Target, V-type ATP synthase subunit F (possibly just one domain of it): MIVLGNRDFATGMLLAGVKKSFVFENRENAVEVLREIPRDEFIIANASVINSVPELEQFSNVVSIPDEVEDFGKIDDLQHIIKSVVGIELEV

Starting minibinder, 85 residues: SLSLKERAEYILRILLKFAQPKFRELFKSYGISFNMVVGFFYGAAEQGRMAKMEDLKEMVKNFLESQGKPEEAEEFVKRIDELAQ

Here is the predicted structure of the unmutated complex.
Amino acid sequence: MIVLGNRDFATGMLLAGVKKSFVFENRENAVEVLREIPRDEFIIANASVINSVPELEQFSNVVSIPDEVEDFGKIDDLQHIIKSVVGIELEV
Amino acid sequence: SLSLKERAEYILRILLKFAQPKFRELFKSYGISFNMVVGFFYGAAEQGRMAKMEDLKEMVKNFLESQGKPEEAEEFVKRIDELAQ
Repeated sequence: MIVLGNRDFATGMLLAGVKKSFVFENRENAVEVLREIPRDEFIIANASVINSVPELEQFSNVVSIPDEVEDFGKIDDLQHIIKSVVGIELEV
Repeated sequence: SLSLKERAEYILRILLKFAQPKFRELFKSYGISFNMVVGFFYGAAEQGRMAKMEDLKEMVKNFLESQGKPEEAEEFVKRIDELAQ
């Protein structure tokens, strides 16, 4: 599992002890990180990063995380994140 | 040991708690976005951990100390304890 995320999300992952958490800076640096990553690797990325890195379309297991706090204010957005971690849908 | 569903429900409740404006405003005043809080709980869950309030407080304390702000770290712990019910 690899994280390619905005500074805040990637930092939170690092603080939790996820070692392969990379801060997105630009497409060229992201492509370098992705160069030797298997196409079936799980990649967790913010929506803005996915939009900025079309090379992520080559990967089969990309999980999108919302970029904004307003996006997390809805139960559906939080359920999406939780579903990605545990693979089940929560009843609300 | 908790089931996958029970872990998911616990994490959801924790994130919904900290999405409240009173908590978001507190974190923001110390330079901590809600996205960073989400990353912490998501990263813990990916490693099979059921992170709790104490883990979040320790995370924020360590972050602020790494920024050279140990007095703000102690202030944060007091303020979040006051907001938690």

The site on the target is largely hydrophobic. It includes a helical stretch from D8 to A16, strand residues I44 and I65, and helical residues from V69 to I88. The binder meets it mainly with helices 1 and 3. All structures and binding changes here are computed, not measured at the bench. Each variant is compared with the template, the best design up to that point.

The first variant is M36→G/Y42→D/A44→E. Binder M36 rests on target D8 and T11, Y42 lies against target M13, I44, I65, I81, S84 and V85, and A44 grazes target A16. Predicted affinity falls sharply, and no reliable pose emerges. Putting a carboxylate into the greasy patch around binder position 42 is a plausible cause, though the edits can't be separated.

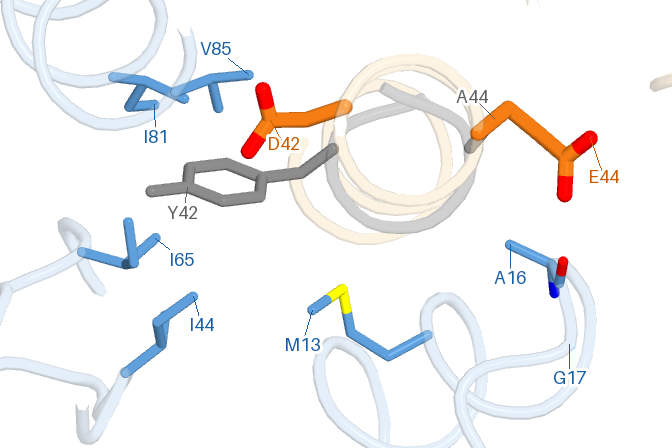
Y42→D and A44→E overlaid on the template's pose near target M13, A16, I44 and V85, with old side chains gray, new ones orange and target residues blue. Dashes in these pictures mark polar contacts in a single prediction; the text goes by what most predictions agree on, which may be fewer bonds.

M36→Q/A45→M changes the binder methionine on target D8 and T11, along with an alanine that just reaches target V85. This is expected to hurt badly, and the binder has no convincing placement. Glutamine may be too polar for position 36, or methionine too large for 45.

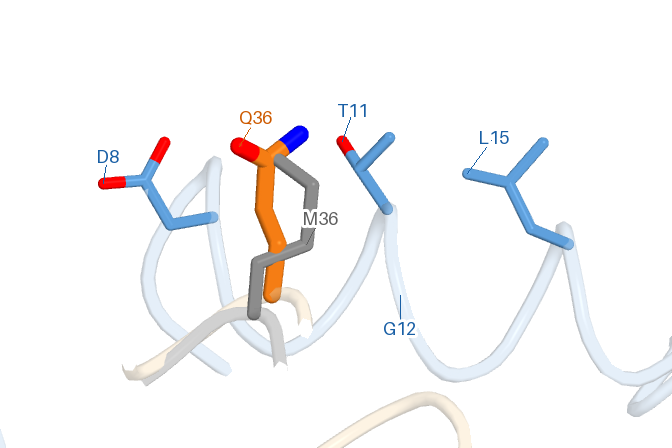
M36→Q with target D8, T11, G12 and L15.

Next comes L15→N/G39→A/F63→W. Binder L15 touches target L78, G39 skims target F9, G12, M13 and A16, and F63 sits on target L15. The combination is predicted to destabilize the complex. The pose shifts: N15 meets target V69, A39 presses on target F9 and G12, and W63 stays on target L15, while binder F34 loses target F72. Even a methyl at 39 may push the helices apart, but the other edits could contribute.

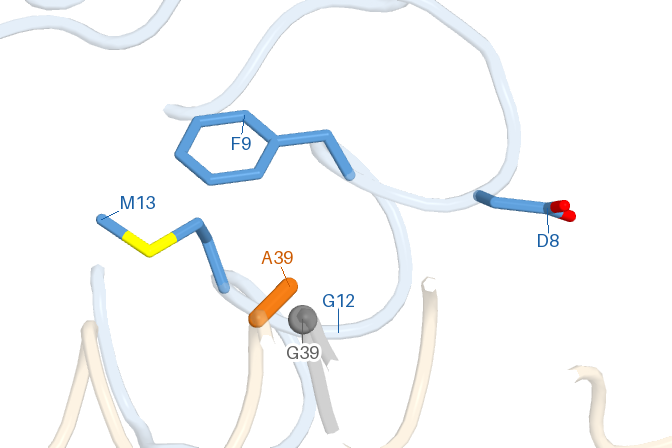
G39→A with target D8, F9, G12 and M13.

S33→D/G39→N replaces that same glycine and the binder serine that hydrogen-bonds to target D8. The result is a steep drop in predicted affinity, with no dependable pose. Aspartate would put like charges together, and asparagine needs room that position 39 seems to lack.

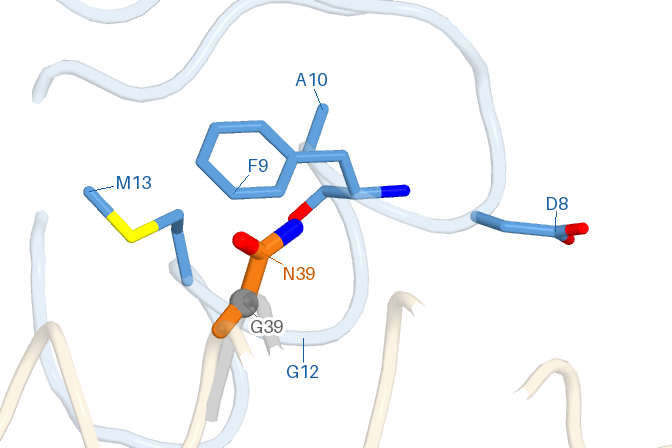
G39→N overlaid on the template's pose, with target D8, F9, G12 and M13.

In I11→R/A44→G, the outgoing binder residues pack on target I82 and brush target A16, respectively. Predicted affinity hardly moves. The pose shifts, R11 finds no steady partner, and G44 still brushes A16. Binder L12 picks up target F72, which may offset the lost packing.

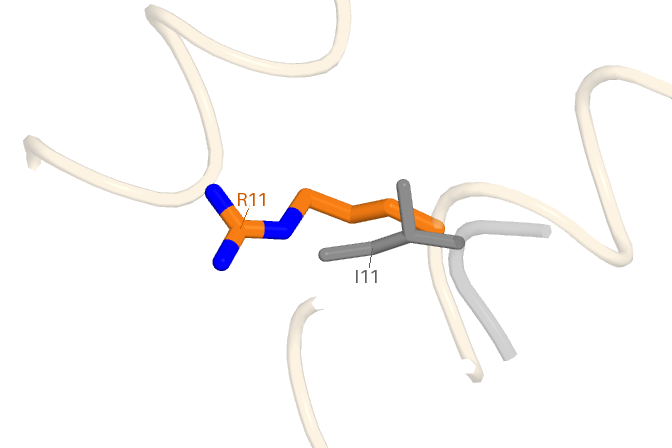
I11→R, with the old binder overlaid on the new pose and no target residue close enough to draw.

A19→R/F40→Y alters a binder alanine with no steady target contact and a phenylalanine lying on target L15 and A16. The pair is expected to help and becomes the template. R19 reaches target G73 and hydrogen-bonds to its backbone, while Y40 keeps the ring's contacts. Binder Q47 gains target V18 but loses its hydrogen bond to target A16. The arginine's reach is an attractive explanation, although neither edit is tested alone.

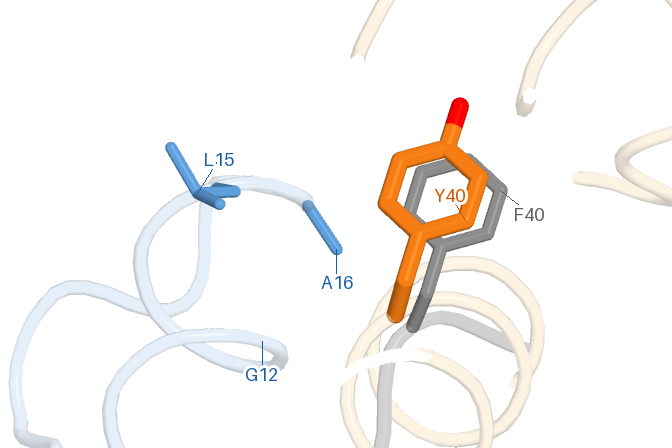
F40→Y with target G12, L15 and A16.

Q47→H is a single edit to the binder residue now resting on target G17 and V18. Predicted affinity falls. H47 hydrogen-bonds to the backbone of both, but no longer packs on V18. A flexible glutamine may fit this loop better than a rigid ring, whatever the added hydrogen bonds offer.

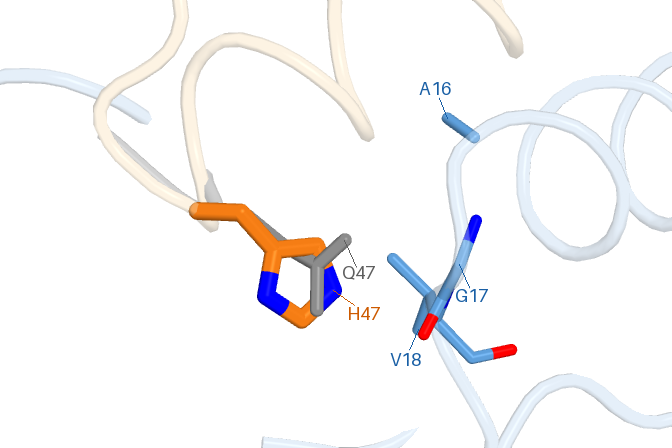
Q47→H with target A16, G17 and V18.

With L15→F/R24→I/G43→D, the binder changes a leucine grazing target L78, an arginine on target V69, and a glycine close to target M13, A16 and V18. A large destabilization is predicted, and no pose can be trusted. I suspect the aspartate, which adds bulk and charge in a tight nonpolar spot, but that is only an inference.

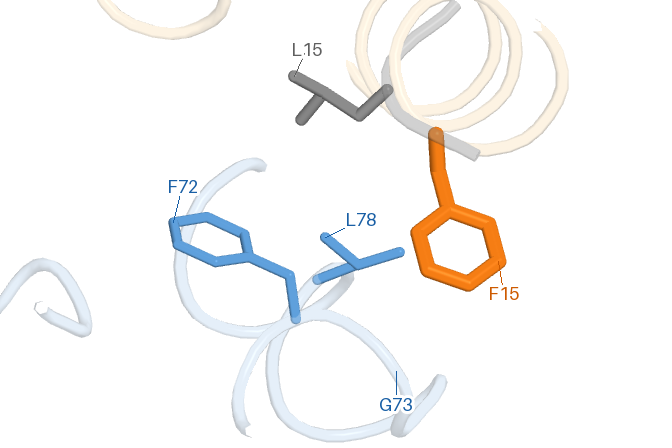
L15→F overlaid on the template's pose, with target F72, G73 and L78.

Y42→I edits the binder tyrosine spanning target M13, I44, I65, I81 and V85. Predicted affinity rises, and this is the new template. I42 packs on just M13 and V85, while helix 1 adjusts so that binder L4 meets target K83 and L90, and binder R7 meets target V86. A compact hydrophobe probably lets the binder seat better, even though it touches less than the ring did.

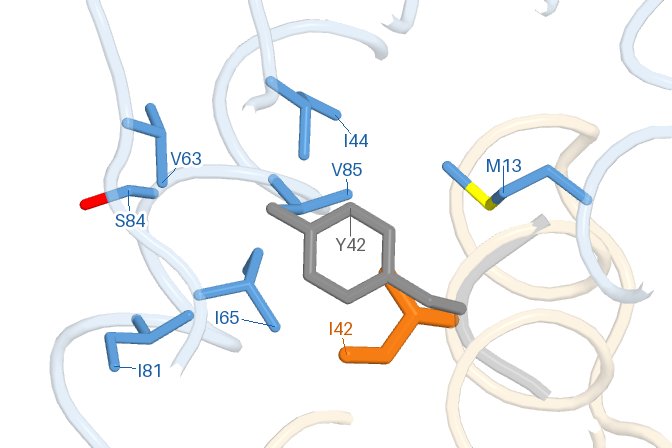
Y42→I with target M13, I44, I65, I81 and V85.

L4→V/F34→Q follows. Binder L4 contacts target K83, V86 and L90, and F34 covers target V69 and F72. These edits are expected to hurt. V4 keeps the leucine's partners, whereas Q34 retains V69 but loses F72. That points toward the missing aromatic packing, without proving it.

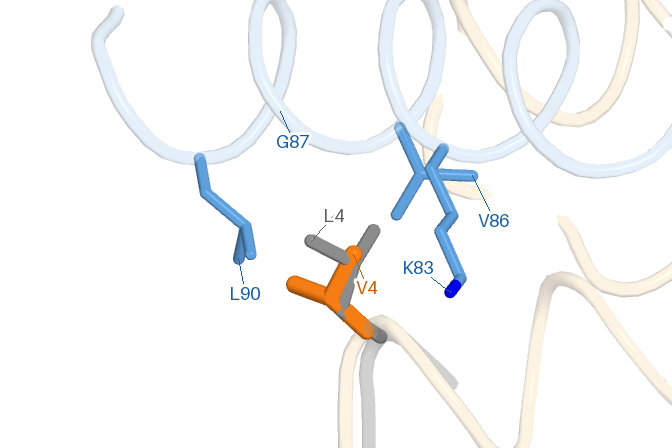
L4→V with target K83, V86, G87 and L90.

I11→V/N35→L changes the binder's isoleucine on target I82 and its asparagine hydrogen-bonded to the backbone of target D67. The predicted complex is about as stable as before. V11 still reaches I82, and L35 packs on target D8, F9 and F72, though binder F34 loses F72. New packing may roughly balance what is given up.

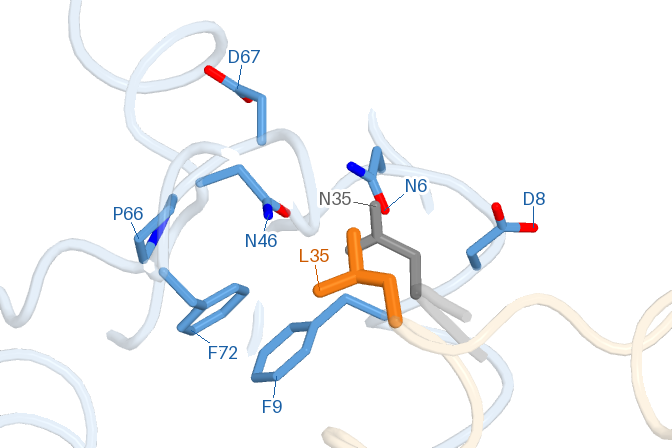
N35→L with target N6, D8, F9, D67 and F72.

Y40→T swaps out the binder ring lying over target L15 and A16. Predicted affinity drops. T40 makes only glancing contact with target G12, M13 and A16, so it is probably too short to cover this face of the helix.

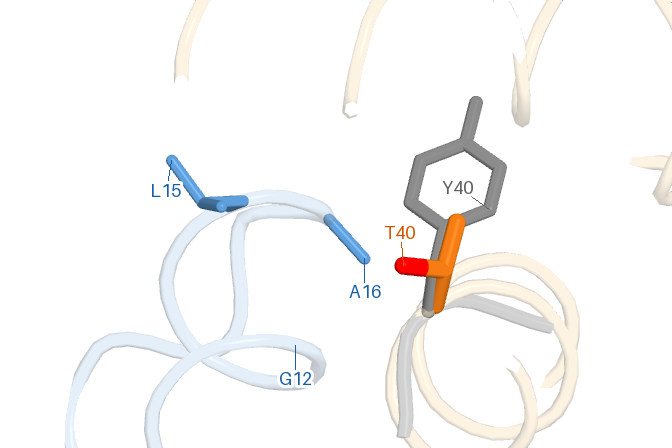
Y40→T with target G12, L15 and A16.

In A44→Y/E46→A, the binder alanine is only lightly in touch with target A16, and the glutamate lies on target M1 and V85. The variant is predicted to stabilize the complex and takes over as template. Y44 packs on A16, A46 makes faint contacts around M1 and V85, and binder Q47 regains its hydrogen bond to the A16 backbone. Either the added packing or the removal of a charge from mostly nonpolar surroundings could be responsible.

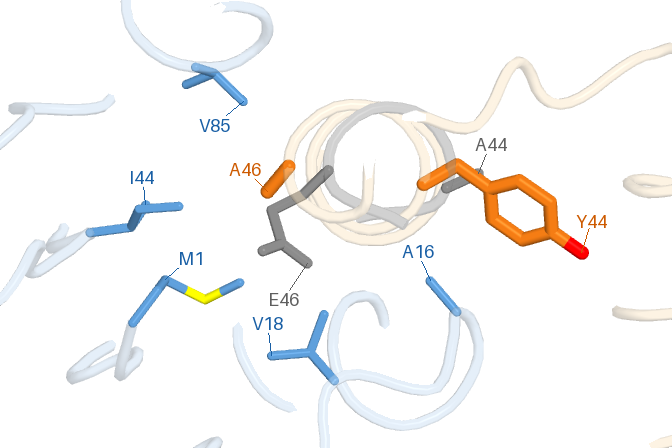
E46→A and A44→Y with target M1, A16, V18, I44 and V85.

A45→F enlarges a binder residue that skims target V85 and V86. This is expected to hurt. F45 does pack on V86, but helix 1 rearranges its contacts: binder R7 loses V86, and binder A8 trades target I82 and K83 for L90. The ring appears to compete with helix 1 for space.

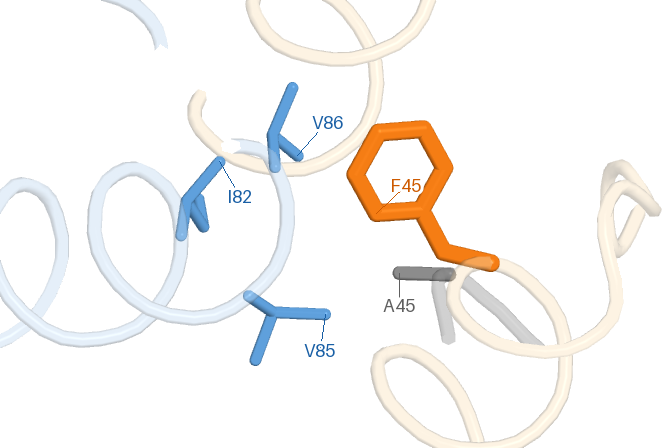
A45→F with target I82, V85 and V86.

Then there is L12→T/Y44→E/A51→P. Binder L12 sits on target L78 and I82, Y44 is on target A16, and loop residue A51 has no steady partner. Predicted affinity goes up, so all three edits enter the template. T12 touches target L78 and Q79, E44 still packs on A16, and P51 stays clear of the target. Binder L16 gains target I75 and L78, and binder I42 gains target I44. A smaller residue at 12 may let helix 1 settle, and proline may stiffen the loop. Since E44 is tolerated here, it probably wasn't the main problem in the first variant.

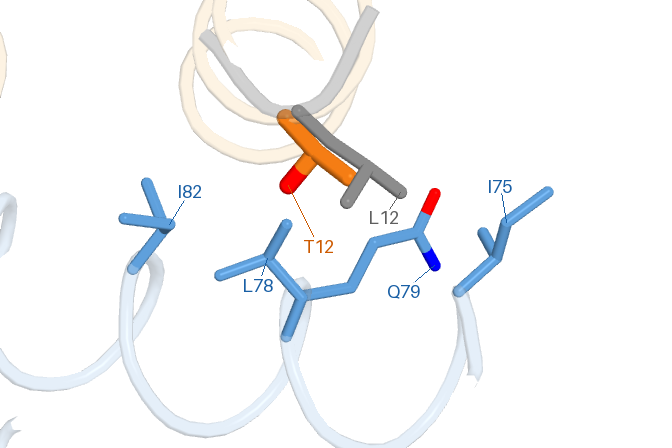
L12→T with target I75, L78, Q79 and I82.

L4→R/A8→R/A46→Y adds bulk at three binder positions. L4 touches target K83 and V86, A8 touches target I82 and K83, and A46 grazes the area around target M1 and V85. The complex is predicted to be less stable. R4 hydrogen-bonds to the target G87 backbone, R8 keeps the alanine's partners, and Y46 packs on target M1, V85 and E89. Meanwhile, binder R7 loses target V86 and T12 loses target L78. Crowding, or positive charge beside target K83, may outweigh the gains.

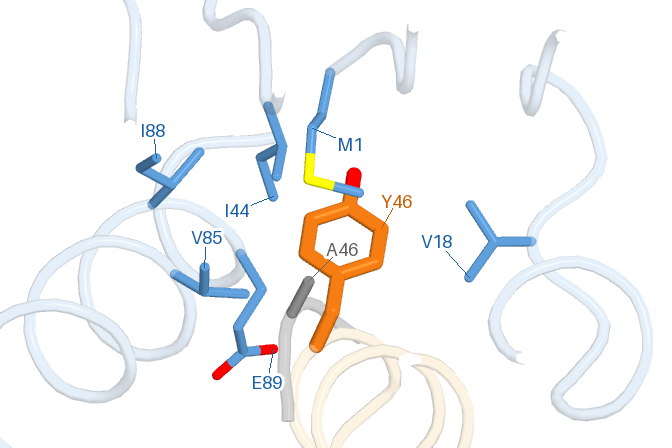
A46→Y with target M1, V85, I88 and E89.

N35→S shortens the binder asparagine that touches target D8 and hydrogen-bonds to the target D67 backbone. Predicted affinity is essentially unchanged, and the template stays. S35 hydrogen-bonds to target N6 instead, which suggests that this position has several workable partners.

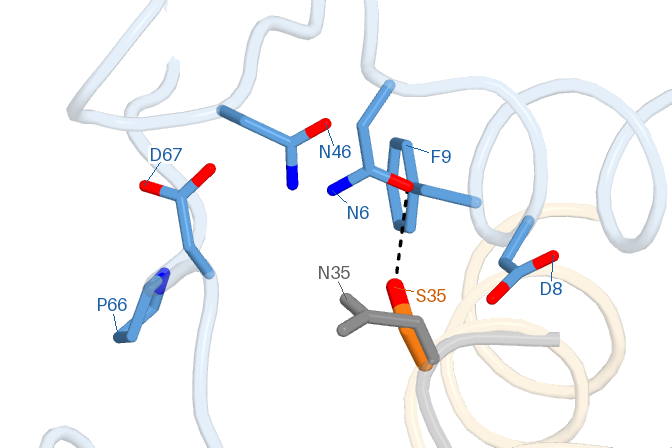
N35→S with target N6, D8 and D67.

The best design overall carries L12→T/A19→R/F40→Y/Y42→I/A44→E/E46→A/A51→P. Its predicted affinity is far above that of the start, and its interface is modelled with confidence.

Final sequence: SLSLKERAEYITRILLKFRQPKFRELFKSYGISFNMVVGYFIGEAAQGRMPKMEDLKEMVKNFLESQGKPEEAEEFVKRIDELAQ

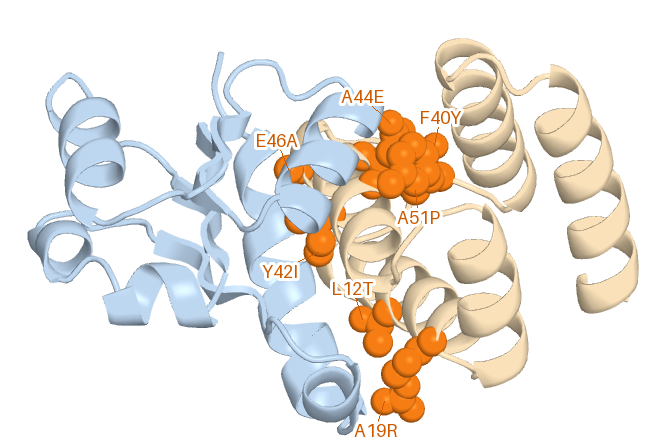
The whole final complex, with the target pale blue, the binder pale orange and side chains that differ from the start as orange spheres.

For this target, the predictions favor a close, mostly hydrophobic fit centered on binder helix 3. The clearest evidence comes from single edits. Binder position 42 does better with isoleucine than tyrosine against target M13 and V85. Position 40 prefers an aromatic ring to threonine over target A16, 45 prefers alanine to phenylalanine, and 47 prefers glutamine to histidine beside target V18.

Combined edits give softer guidance. On the binder, they favor keeping F34 on target V69 and F72, M36 on target D8, T11 and L15, and S33 hydrogen-bonded to target D8. They also favor glycine at 39 and 43 and alanine at 46. Along helix 1, modest side chains at 8 and 12 suit the target surface from L78 to K83, while R19 reaches target V69 and F72. Binder positions 11, 35 and 44 look forgiving.

The predictions argue against acidic residues at binder positions 33, 42 and 43, and against extra bulk where the helices approach closely. They also warn against choosing an edit simply because it adds a contact or a hydrogen bond, since several variants do so and still lose predicted affinity.